The target was a carrier domain-containing protein from Bacteriovoracales.

Target sequence: MSSSLDIFKRIITDTEDIFIRIPITEIAGKEKLNDDLGIDSLGKVNLFYEISDELETGDDEDVAVSWSTVDDVLRYIDENKS

Starting antibody Fv, numbered sequentially along each chain: VH: QVQLQQSGTELKKPGASVKISCKATGYTLTDYLMEWIKQRPGHGLEWIGEIQPLNGKTNYNENFKGKATFTANTSSNTVYMQLSSLTSEDSAVYYCARLTDGHGLGYWGQGTLVTVSA VL: DIVMTQSQKFMSTSVGDRVSVTCKASQNIGKFLAWYQEKPGQSPKTLIYSATNRFSGVPDRFTGSASGTDFTLTITNVQSEDLAEYFCQQLLPRRSTFGGGTKLEIK

The predicted pose of the binder on its target:
């Protein structure tokens, strides 16, 4: 099972609508989704659905409203990977 | 040491195409996005778009869709930009550029002059 | 598109002076901004990335700052080799744009 960080990095790398203009290898977890990665509210929704598809969750996109850092996303991935 | 070496000057006729290469040394091509920039006198700098060499994902400026096509050959550490259906408006210097570790371009190729004339 | 406006197309200064080149974004771009220097006959060179971070090898007389959507490149103790055109670039995901440039002339 890949780490949640590895899963996150793969998803943002492979997602057609997500472009991150810093090295993916530099992402560690403390980065703010908006201020550091440029992932705004729409980007968070897109990120949620890509994660939800990957992990096959049935959660509502409202879960992603509280995400502010990469670590918030990693926590969600950790809680939902088999 | 990071270096980007571009192919040389191109003289083309209208309607032709051109393929510009950008060979990277001093780092692993697949670790960073590569951007392409156009510079014409009087028009400043224009962002053409970018390629993620790891998987070929591209992001094009709307104004260059259908004009520019990016590809990468990871085994040769080289990215390419093809410009199709050349017109005099395509006469420019073209740069490849790699990101810094933050938000900005850090390493620029030397530029490739493309001249389109009848 | 996010428009990056460099309202001063030309600026003139003297060796030893302090000069500020400005760039205004049409919307909030956070720290997703860089400054470049293009000297006559040379490719652009990077001065500042992430709005305030000096690129490797850039003299400390070059400083980037930001206030809201207003971004400033400040050059202190201007030198004759600072004769160049200065461009800002916004780098938010999806699409990047450049400012129109500011040509700095040294008297």
């Amino acid at each position: 099972m890949s780490s949640s960080l590895d899963i996150f990095k793969r998803i943002i790398t492979d997602t057609e609508d997500i472009f991150i203009r810093i090295p993916i290898t530099e992402i560690a977890g403390k980065e703010k989704l908006n201020d550091d990665l440029g992932i705004d509210s729409l980007g968070k929704v897109n990120l949620f659905y890509e994660i939800s598809d990957e992990l096959e969750t049935g959660d509502d996109e409202d879960v992603a409203v509280s995400w502010s850092t990469v670590d918030d996303v990693l926590r969600y991935i950790d809680e939902n990977k088999s | 040491q990071v270096q980007l070496q571009q192919s040389g000057t191109e003289l083309k006729k209208p309607g032709a195409s051109v393929k510009i290469s950008c060979k990277a040394t001093g780092y692993t091509l697949t670790d960073y996005l590569m951007e392409w920039i156009k510079q014409r006198p009087g028009h400043g700098l224009e962002w053409i778009g970018e390629i993620q060499p790891l998987n070929g994902k591209t992001n094009y400026n709307e104004n260059f869709k259908g004009k520019a096509t990016f590809t990468a050959n990871t085994s040769s550490n080289t990215v390419y930009m093809q410009l199709s259906s050349l017109t005099s408006e395509d006469s420019a210097v073209y740069y490849c550029a790699r990101l810094t570790d933050g938000h900005g371009l850090g390493y620029w190729g030397q530029g490739t002059l493309v001249t389109v004339s009848a | 598109d996010i428009v990056m406006t460099q309202s001063q197309k030309f600026m003139s200064t003297s060796v030893g002076d302090r000069v500020s080149v400005t760039c205004k974004a049409s919307q909030n771009i956070g720290k997703f901004l860089a400054w470049y220097q293009e000297k006559p006959g040379q490719s652009p060179k990077t001065l500042i990335y992430s709005a305030t971070n000096r690129f490797s090898g850039v003299p400390d007389r070059f400083t980037g700052s930001a206030s809201g959507t207003d971004f400033t490149l400040t050059i202190t103790n201007v030198q004759s080799e600072d004769l160049a055109e200065y461009f800002c670039q916004q780098l938010l995901p999806r699409r990047s744009t450049f400012g129109g440039g500011t040509k700095l002339e040294i008297k």

Every structure and binding effect described here was computed, and none was measured.

Round 1 put threonine in place of VL Leu91, which packed against the target's Arg21 and hydrogen-bonded to it through the backbone. When assessed, the variant was predicted to underperform the incumbent, the starting design. Threonine kept the hydrogen bond but lost the packing, and VH His103 left the target's Ile22. The shorter side chain probably covered Arg21 less well.

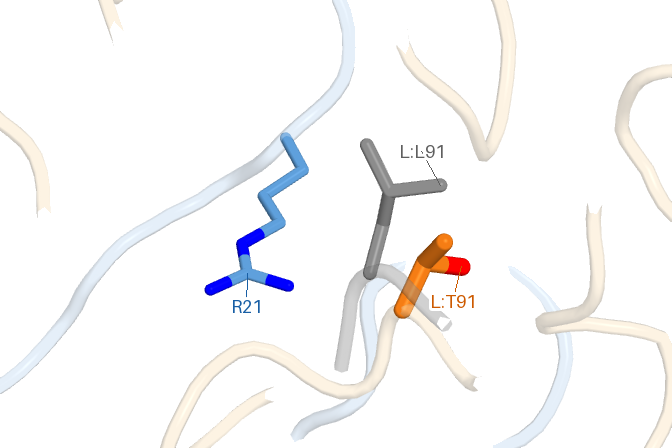
Threonine in place of VL Leu91 beside the target's Arg21, with the old side chain gray, the new one orange and target residues blue. In every panel, a dashed line is a polar contact in that particular model; the text goes by what most predictions agree on, which may be fewer bonds.

Round 2 tried isoleucine in place of VL Pro93, which rested on the target's Gly38. The computed verdict was detrimental. Ile93 and VL Arg94 made backbone hydrogen bonds to the target's Arg21, but VL Leu92 lost its own, and VH Gln52 lost its bond to the target's Thr13. Proline may have held CDR-L3 in a useful shape.

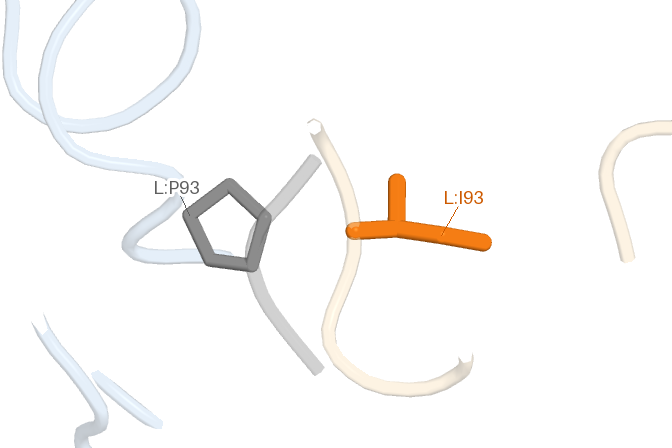
Isoleucine in place of VL Pro93, with the old binder laid onto the new pose.

Round 3 combined leucine in place of VH Lys57 with glutamine in place of VL Arg94. The lysine hydrogen-bonded to the target's backbone at Ile12, Thr13, Thr15 and Ile18 and lay against Glu16 and Phe19, while the arginine bonded to the backbone of Asp17. In silico, the pair sharply lowered affinity, and no reliable pose emerged. Leucine cannot donate side-chain hydrogen bonds and glutamine lacks arginine's reach and charge, so either could have been responsible.

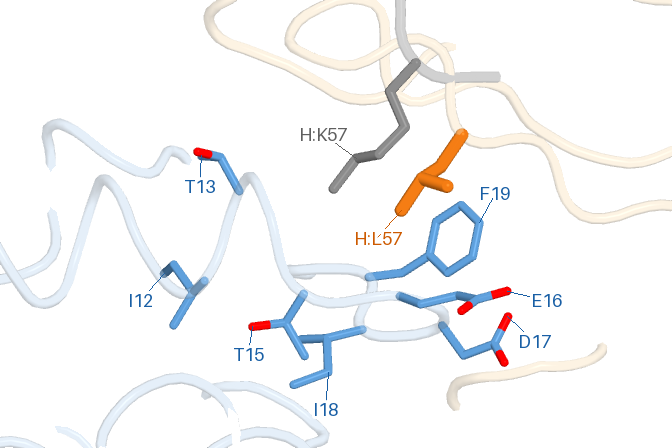
Leucine in place of VH Lys57, with the target's Ile12, Thr13 and Thr15 through Phe19.

Round 4 introduced glutamate in place of VH Leu54, which grazed the target's Thr13, and phenylalanine in place of VL Leu91, beside the target's Arg21. Following these replacements, the modelled complex was far less stable and its geometry was uncertain. The ring may have crowded Arg21, or the added negative charge may have suited this acidic target poorly.

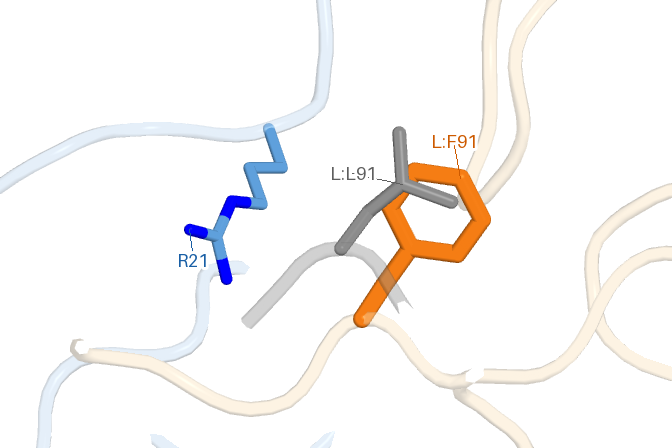
Phenylalanine in place of VL Leu91, with the target's Arg21.

Round 5 placed tyrosine at VL Leu91 and tryptophan at VL Arg95. The leucine contacted the target's Arg21, which the arginine only brushed. What the pair produced was weaker predicted binding. Neither ring found a lasting contact. VH Leu33 and Leu54 gained packing on the target's Phe19 and Thr13, but VH Gln52, VH His103 and VL Lys31 all gave up contacts, suggesting that the extra bulk shifted the binder.

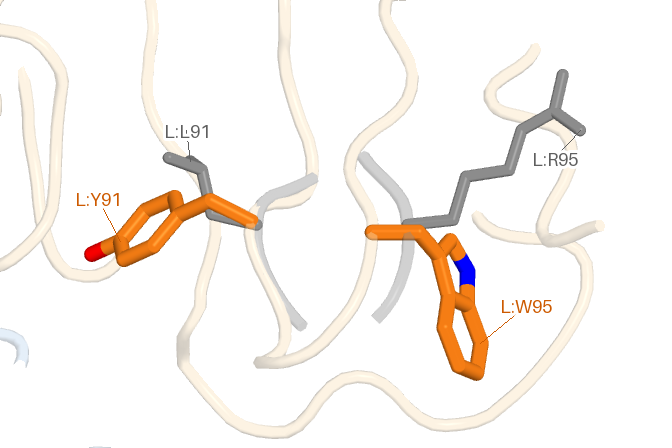
Tyrosine in place of VL Leu91 and tryptophan in place of VL Arg95, with the old binder laid onto the new pose.

Round 6 tested aspartate in place of VH Glu35, a salt-bridge partner of the target's Arg21, and phenylalanine in place of VL Pro93, which sat on the target's Gly38. The variant was predicted to fall far short of the incumbent and could not be placed with confidence. Losing the proline had already hurt in round 2, making it a plausible cause, though the shorter acid may have contributed.

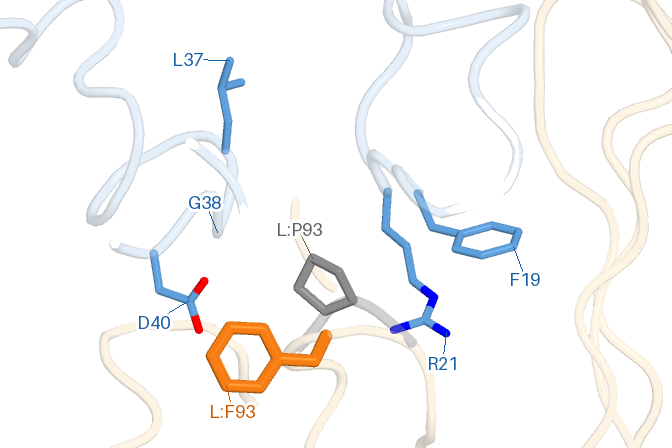
Phenylalanine in place of VL Pro93, laid onto the earlier pose near the target's Phe19, Arg21, Leu37, Gly38 and Asp40.

Round 7 put arginine in place of both VH Leu33, which packed on the target's Arg21, and VH Gly102, which lightly touched its Arg21 and Ile22. The computed verdict was severely detrimental, with no dependable pose. Both replacements brought long, positive side chains next to a target arginine, so repulsion and crowding were likely.

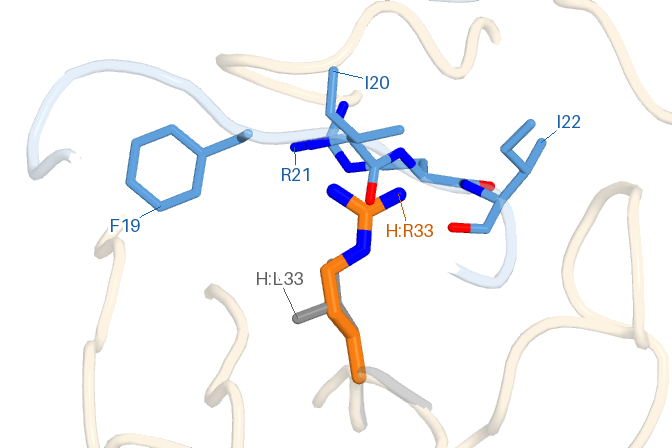
Arginine in place of VH Leu33, laid onto the earlier pose beside the target's Phe19, Ile20, Arg21 and Ile22.

Round 8 tried valine in place of VL Ile29 and histidine in place of VL Phe55, neither of which had steady contact with the target. In silico, affinity was about unchanged, and the incumbent stayed. The new residues also remained out of contact. The salt bridge from VH Glu35 to the target's Arg21 disappeared without evident cost, suggesting it was dispensable.

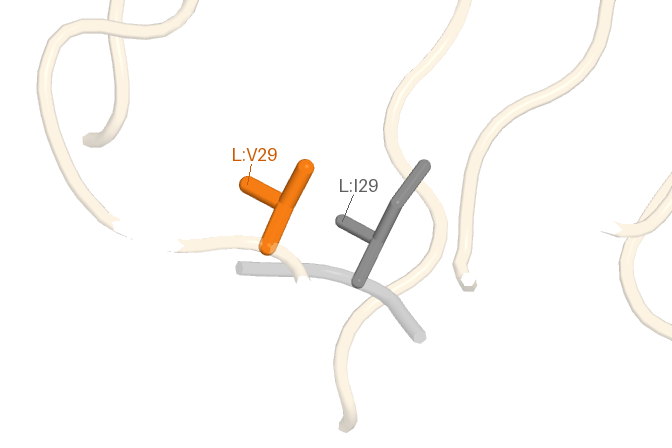
Valine in place of VL Ile29, with no target residue close enough to draw.

Round 9 paired proline in place of VH Asp101 with threonine in place of VL Leu91. The aspartate packed on the target's Pro23 but lay near the like charge of its Glu26, and the leucine contacted its Arg21. Following these replacements, the complex was predicted to be more stable, and both were carried forward.

Pro101 made no steady contact, and Thr91 kept only the backbone hydrogen bond. VH Asp31 now packed on the target's Pro23, and VH Leu33 and Gln52 on its Phe19. Leu33 and VH Glu35 let go of Arg21, and Gln52 of Thr13. Since threonine alone had hurt in round 1, proline probably drove the gain, by relieving repulsion or stiffening CDR-H3.

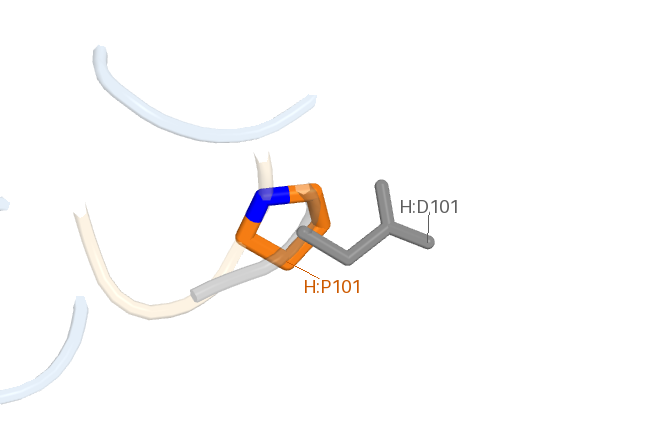
Proline in place of VH Asp101, with the old binder laid onto the new pose.

Round 10 introduced leucine in place of VH Asp31, which touched the target's Pro23, and methionine in place of VH Gln52, which packed on its Phe19 and Ile20 and hydrogen-bonded to the Ile20 backbone. The result was weaker predicted binding. Leucine preserved the Pro23 contact, whereas methionine retained only the packing on Ile20. Loss of the glutamine amide was the likelier cause, although neither replacement was tested alone.

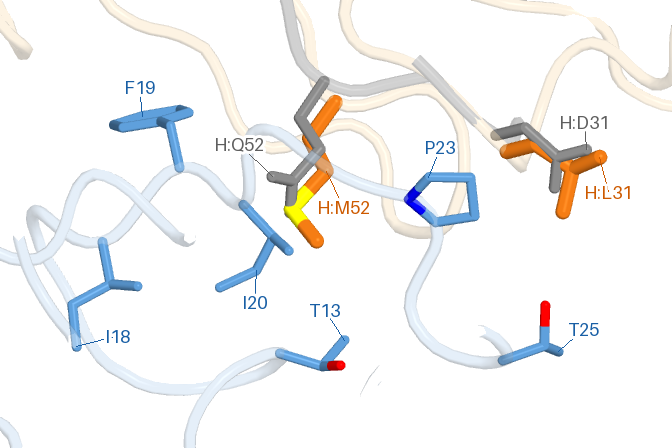
Methionine in place of VH Gln52 and leucine in place of VH Asp31, with the target's Thr13, Ile18, Phe19, Ile20, Pro23 and Thr25.

Round 11 tested phenylalanine in place of VH Gly104 and tyrosine in place of VL Phe55, both positions without steady target contact. The variant was predicted to outperform the incumbent and succeeded it. Neither new ring engaged the target. VH Leu33 gained packing on the target's Ile20 and VL Leu92 a backbone hydrogen bond to its Arg21, while VH Gln52 stopped packing on Phe19 and Ile20. The benefit was presumably indirect, perhaps through support of the loops, and could not be assigned to either replacement.

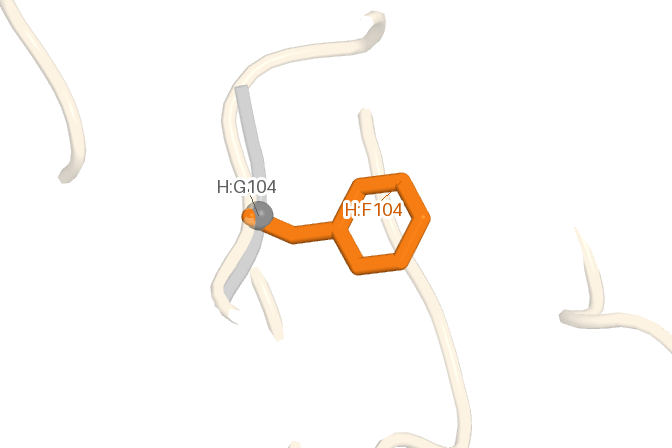
Phenylalanine in place of VH Gly104, with no target residue close enough to draw.

Round 12 put aspartate in place of VH Pro101, which by then packed on the target's Ile22, and valine in place of the noncontacting VL Ile29. The computed verdict was strongly detrimental, and no credible pose remained. Valine had been tolerated in round 8, which pointed to the aspartate. It probably sacrificed a nonpolar contact while restoring negative charge near the target's Glu26.

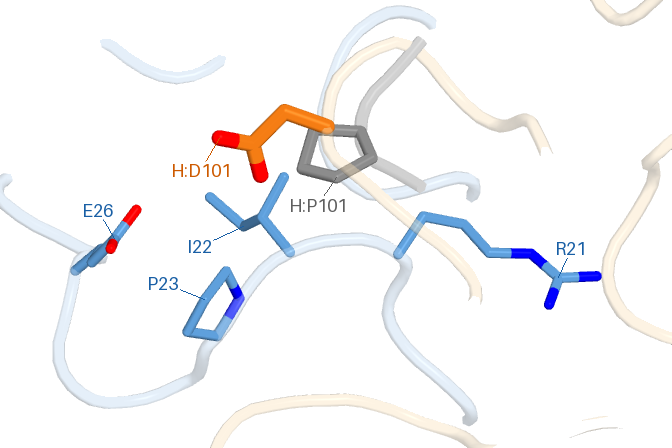
Aspartate in place of VH Pro101, with the target's Arg21, Ile22, Pro23 and Glu26.

Round 13 combined arginine in place of VH Asn55, which hydrogen-bonded to the backbone of the target's Thr13, with aspartate in place of VH Pro101, against the target's Ile22. In silico, affinity dropped steeply and the pose was unresolved. Arginine may have been too long for the bond that asparagine made, but the aspartate could have explained the loss by itself.

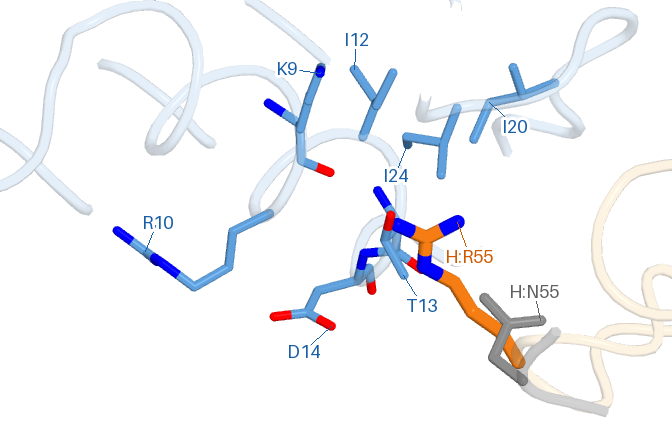
Arginine in place of VH Asn55, laid onto the earlier pose near the target's Lys9, Arg10, Ile12, Thr13, Asp14, Ile20 and Ile24.

Round 14 tried arginine in place of VH Leu99, which packed on the target's Arg21, and tyrosine in place of VL Arg94, which now formed a salt bridge with its Asp40 and lay against Leu42. Following these replacements, the modelled complex was much less stable, without a trustworthy pose. One put a positive charge beside Arg21 and the other removed the charge facing Asp40, so both were plausible liabilities.

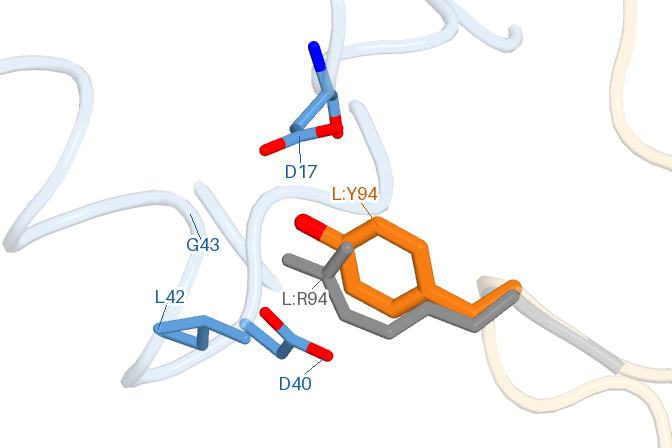
Tyrosine in place of VL Arg94, laid onto the earlier pose near the target's Asp17, Asp40, Leu42 and Gly43.

Round 15 put asparagine in place of VH Thr100, which made only glancing contact with the target's Arg21. This produced tighter predicted binding, and the variant became the incumbent. Asparagine touched Arg21 just as lightly, so the contacts did not explain the gain.

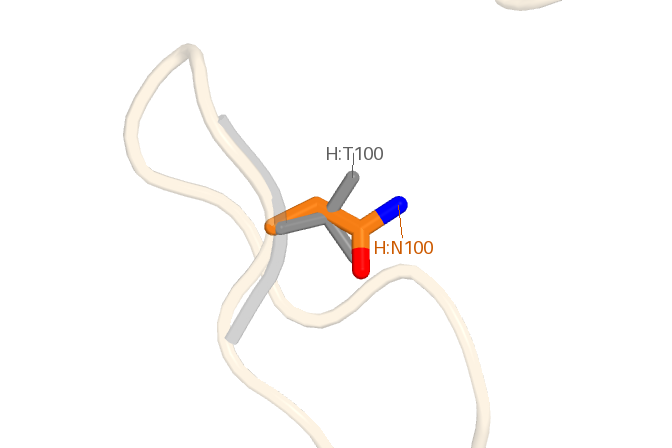
Asparagine in place of VH Thr100, with no target residue close enough to draw.

Round 16 tested tyrosine in place of VH Asp31, on the target's Pro23, and aspartate in place of VH Pro101, on its Ile22. The variant was predicted to underperform the incumbent by a wide margin and had no well-defined pose. Every variant that restored Asp101 had fared this way, so the tyrosine's own effect remained unknown.

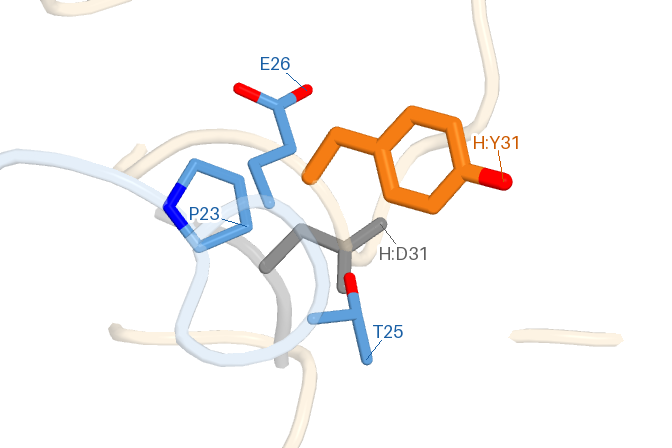
Tyrosine in place of VH Asp31, with the target's Pro23, Thr25 and Glu26.

The best design came from round 15 and carried VH Asn100, Pro101 and Phe104 with VL Tyr55 and Thr91. It was predicted to bind far better than the start, with a confidently modelled interface.

Final sequence: VH: QVQLQQSGTELKKPGASVKISCKATGYTLTDYLMEWIKQRPGHGLEWIGEIQPLNGKTNYNENFKGKATFTANTSSNTVYMQLSSLTSEDSAVYYCARLNPGHFLGYWGQGTLVTVSA VL: DIVMTQSQKFMSTSVGDRVSVTCKASQNIGKFLAWYQEKPGQSPKTLIYSATNRYSGVPDRFTGSASGTDFTLTITNVQSEDLAEYFCQQTLPRRSTFGGGTKLEIK

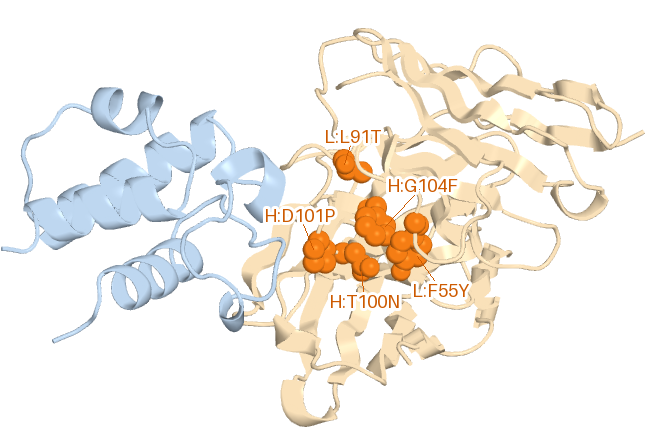
The final complex, with the target pale blue, the binder pale orange and side chains that differ from the start as orange spheres.

The predictions favored a binder built around the target's loop from Thr15 to Pro23. Its Arg21 was best met by VH Leu99 and His103 and by the backbone of VL Thr91 and Leu92, with no need for the original salt bridges. Its Phe19, Ile20 and Ile22 suited nonpolar packing from VH Leu33 and Pro101, while VH Asp31 and Tyr32 covered Pro23. The exposed target backbone at Thr13, Thr15, Ile18 and Ile20 called for hydrogen-bond donors, supplied by VH Gln52, Asn55 and Lys57. On the VL side, the models favored proline at 93 against the target's Gly38 and arginine at 94 for its Asp17 and Asp40.

The predictions argued against an acid at VH 101, added arginines around the target's Arg21, aromatic rings at VL 91 and 93, and removal of the donors at VH 52 and 57 or VL 94, though most of these warnings came from paired replacements. They also favored exploring the edge of the interface, where VH Asn100 and the pairing of VH Phe104 with VL Tyr55 helped without making firm target contacts of their own.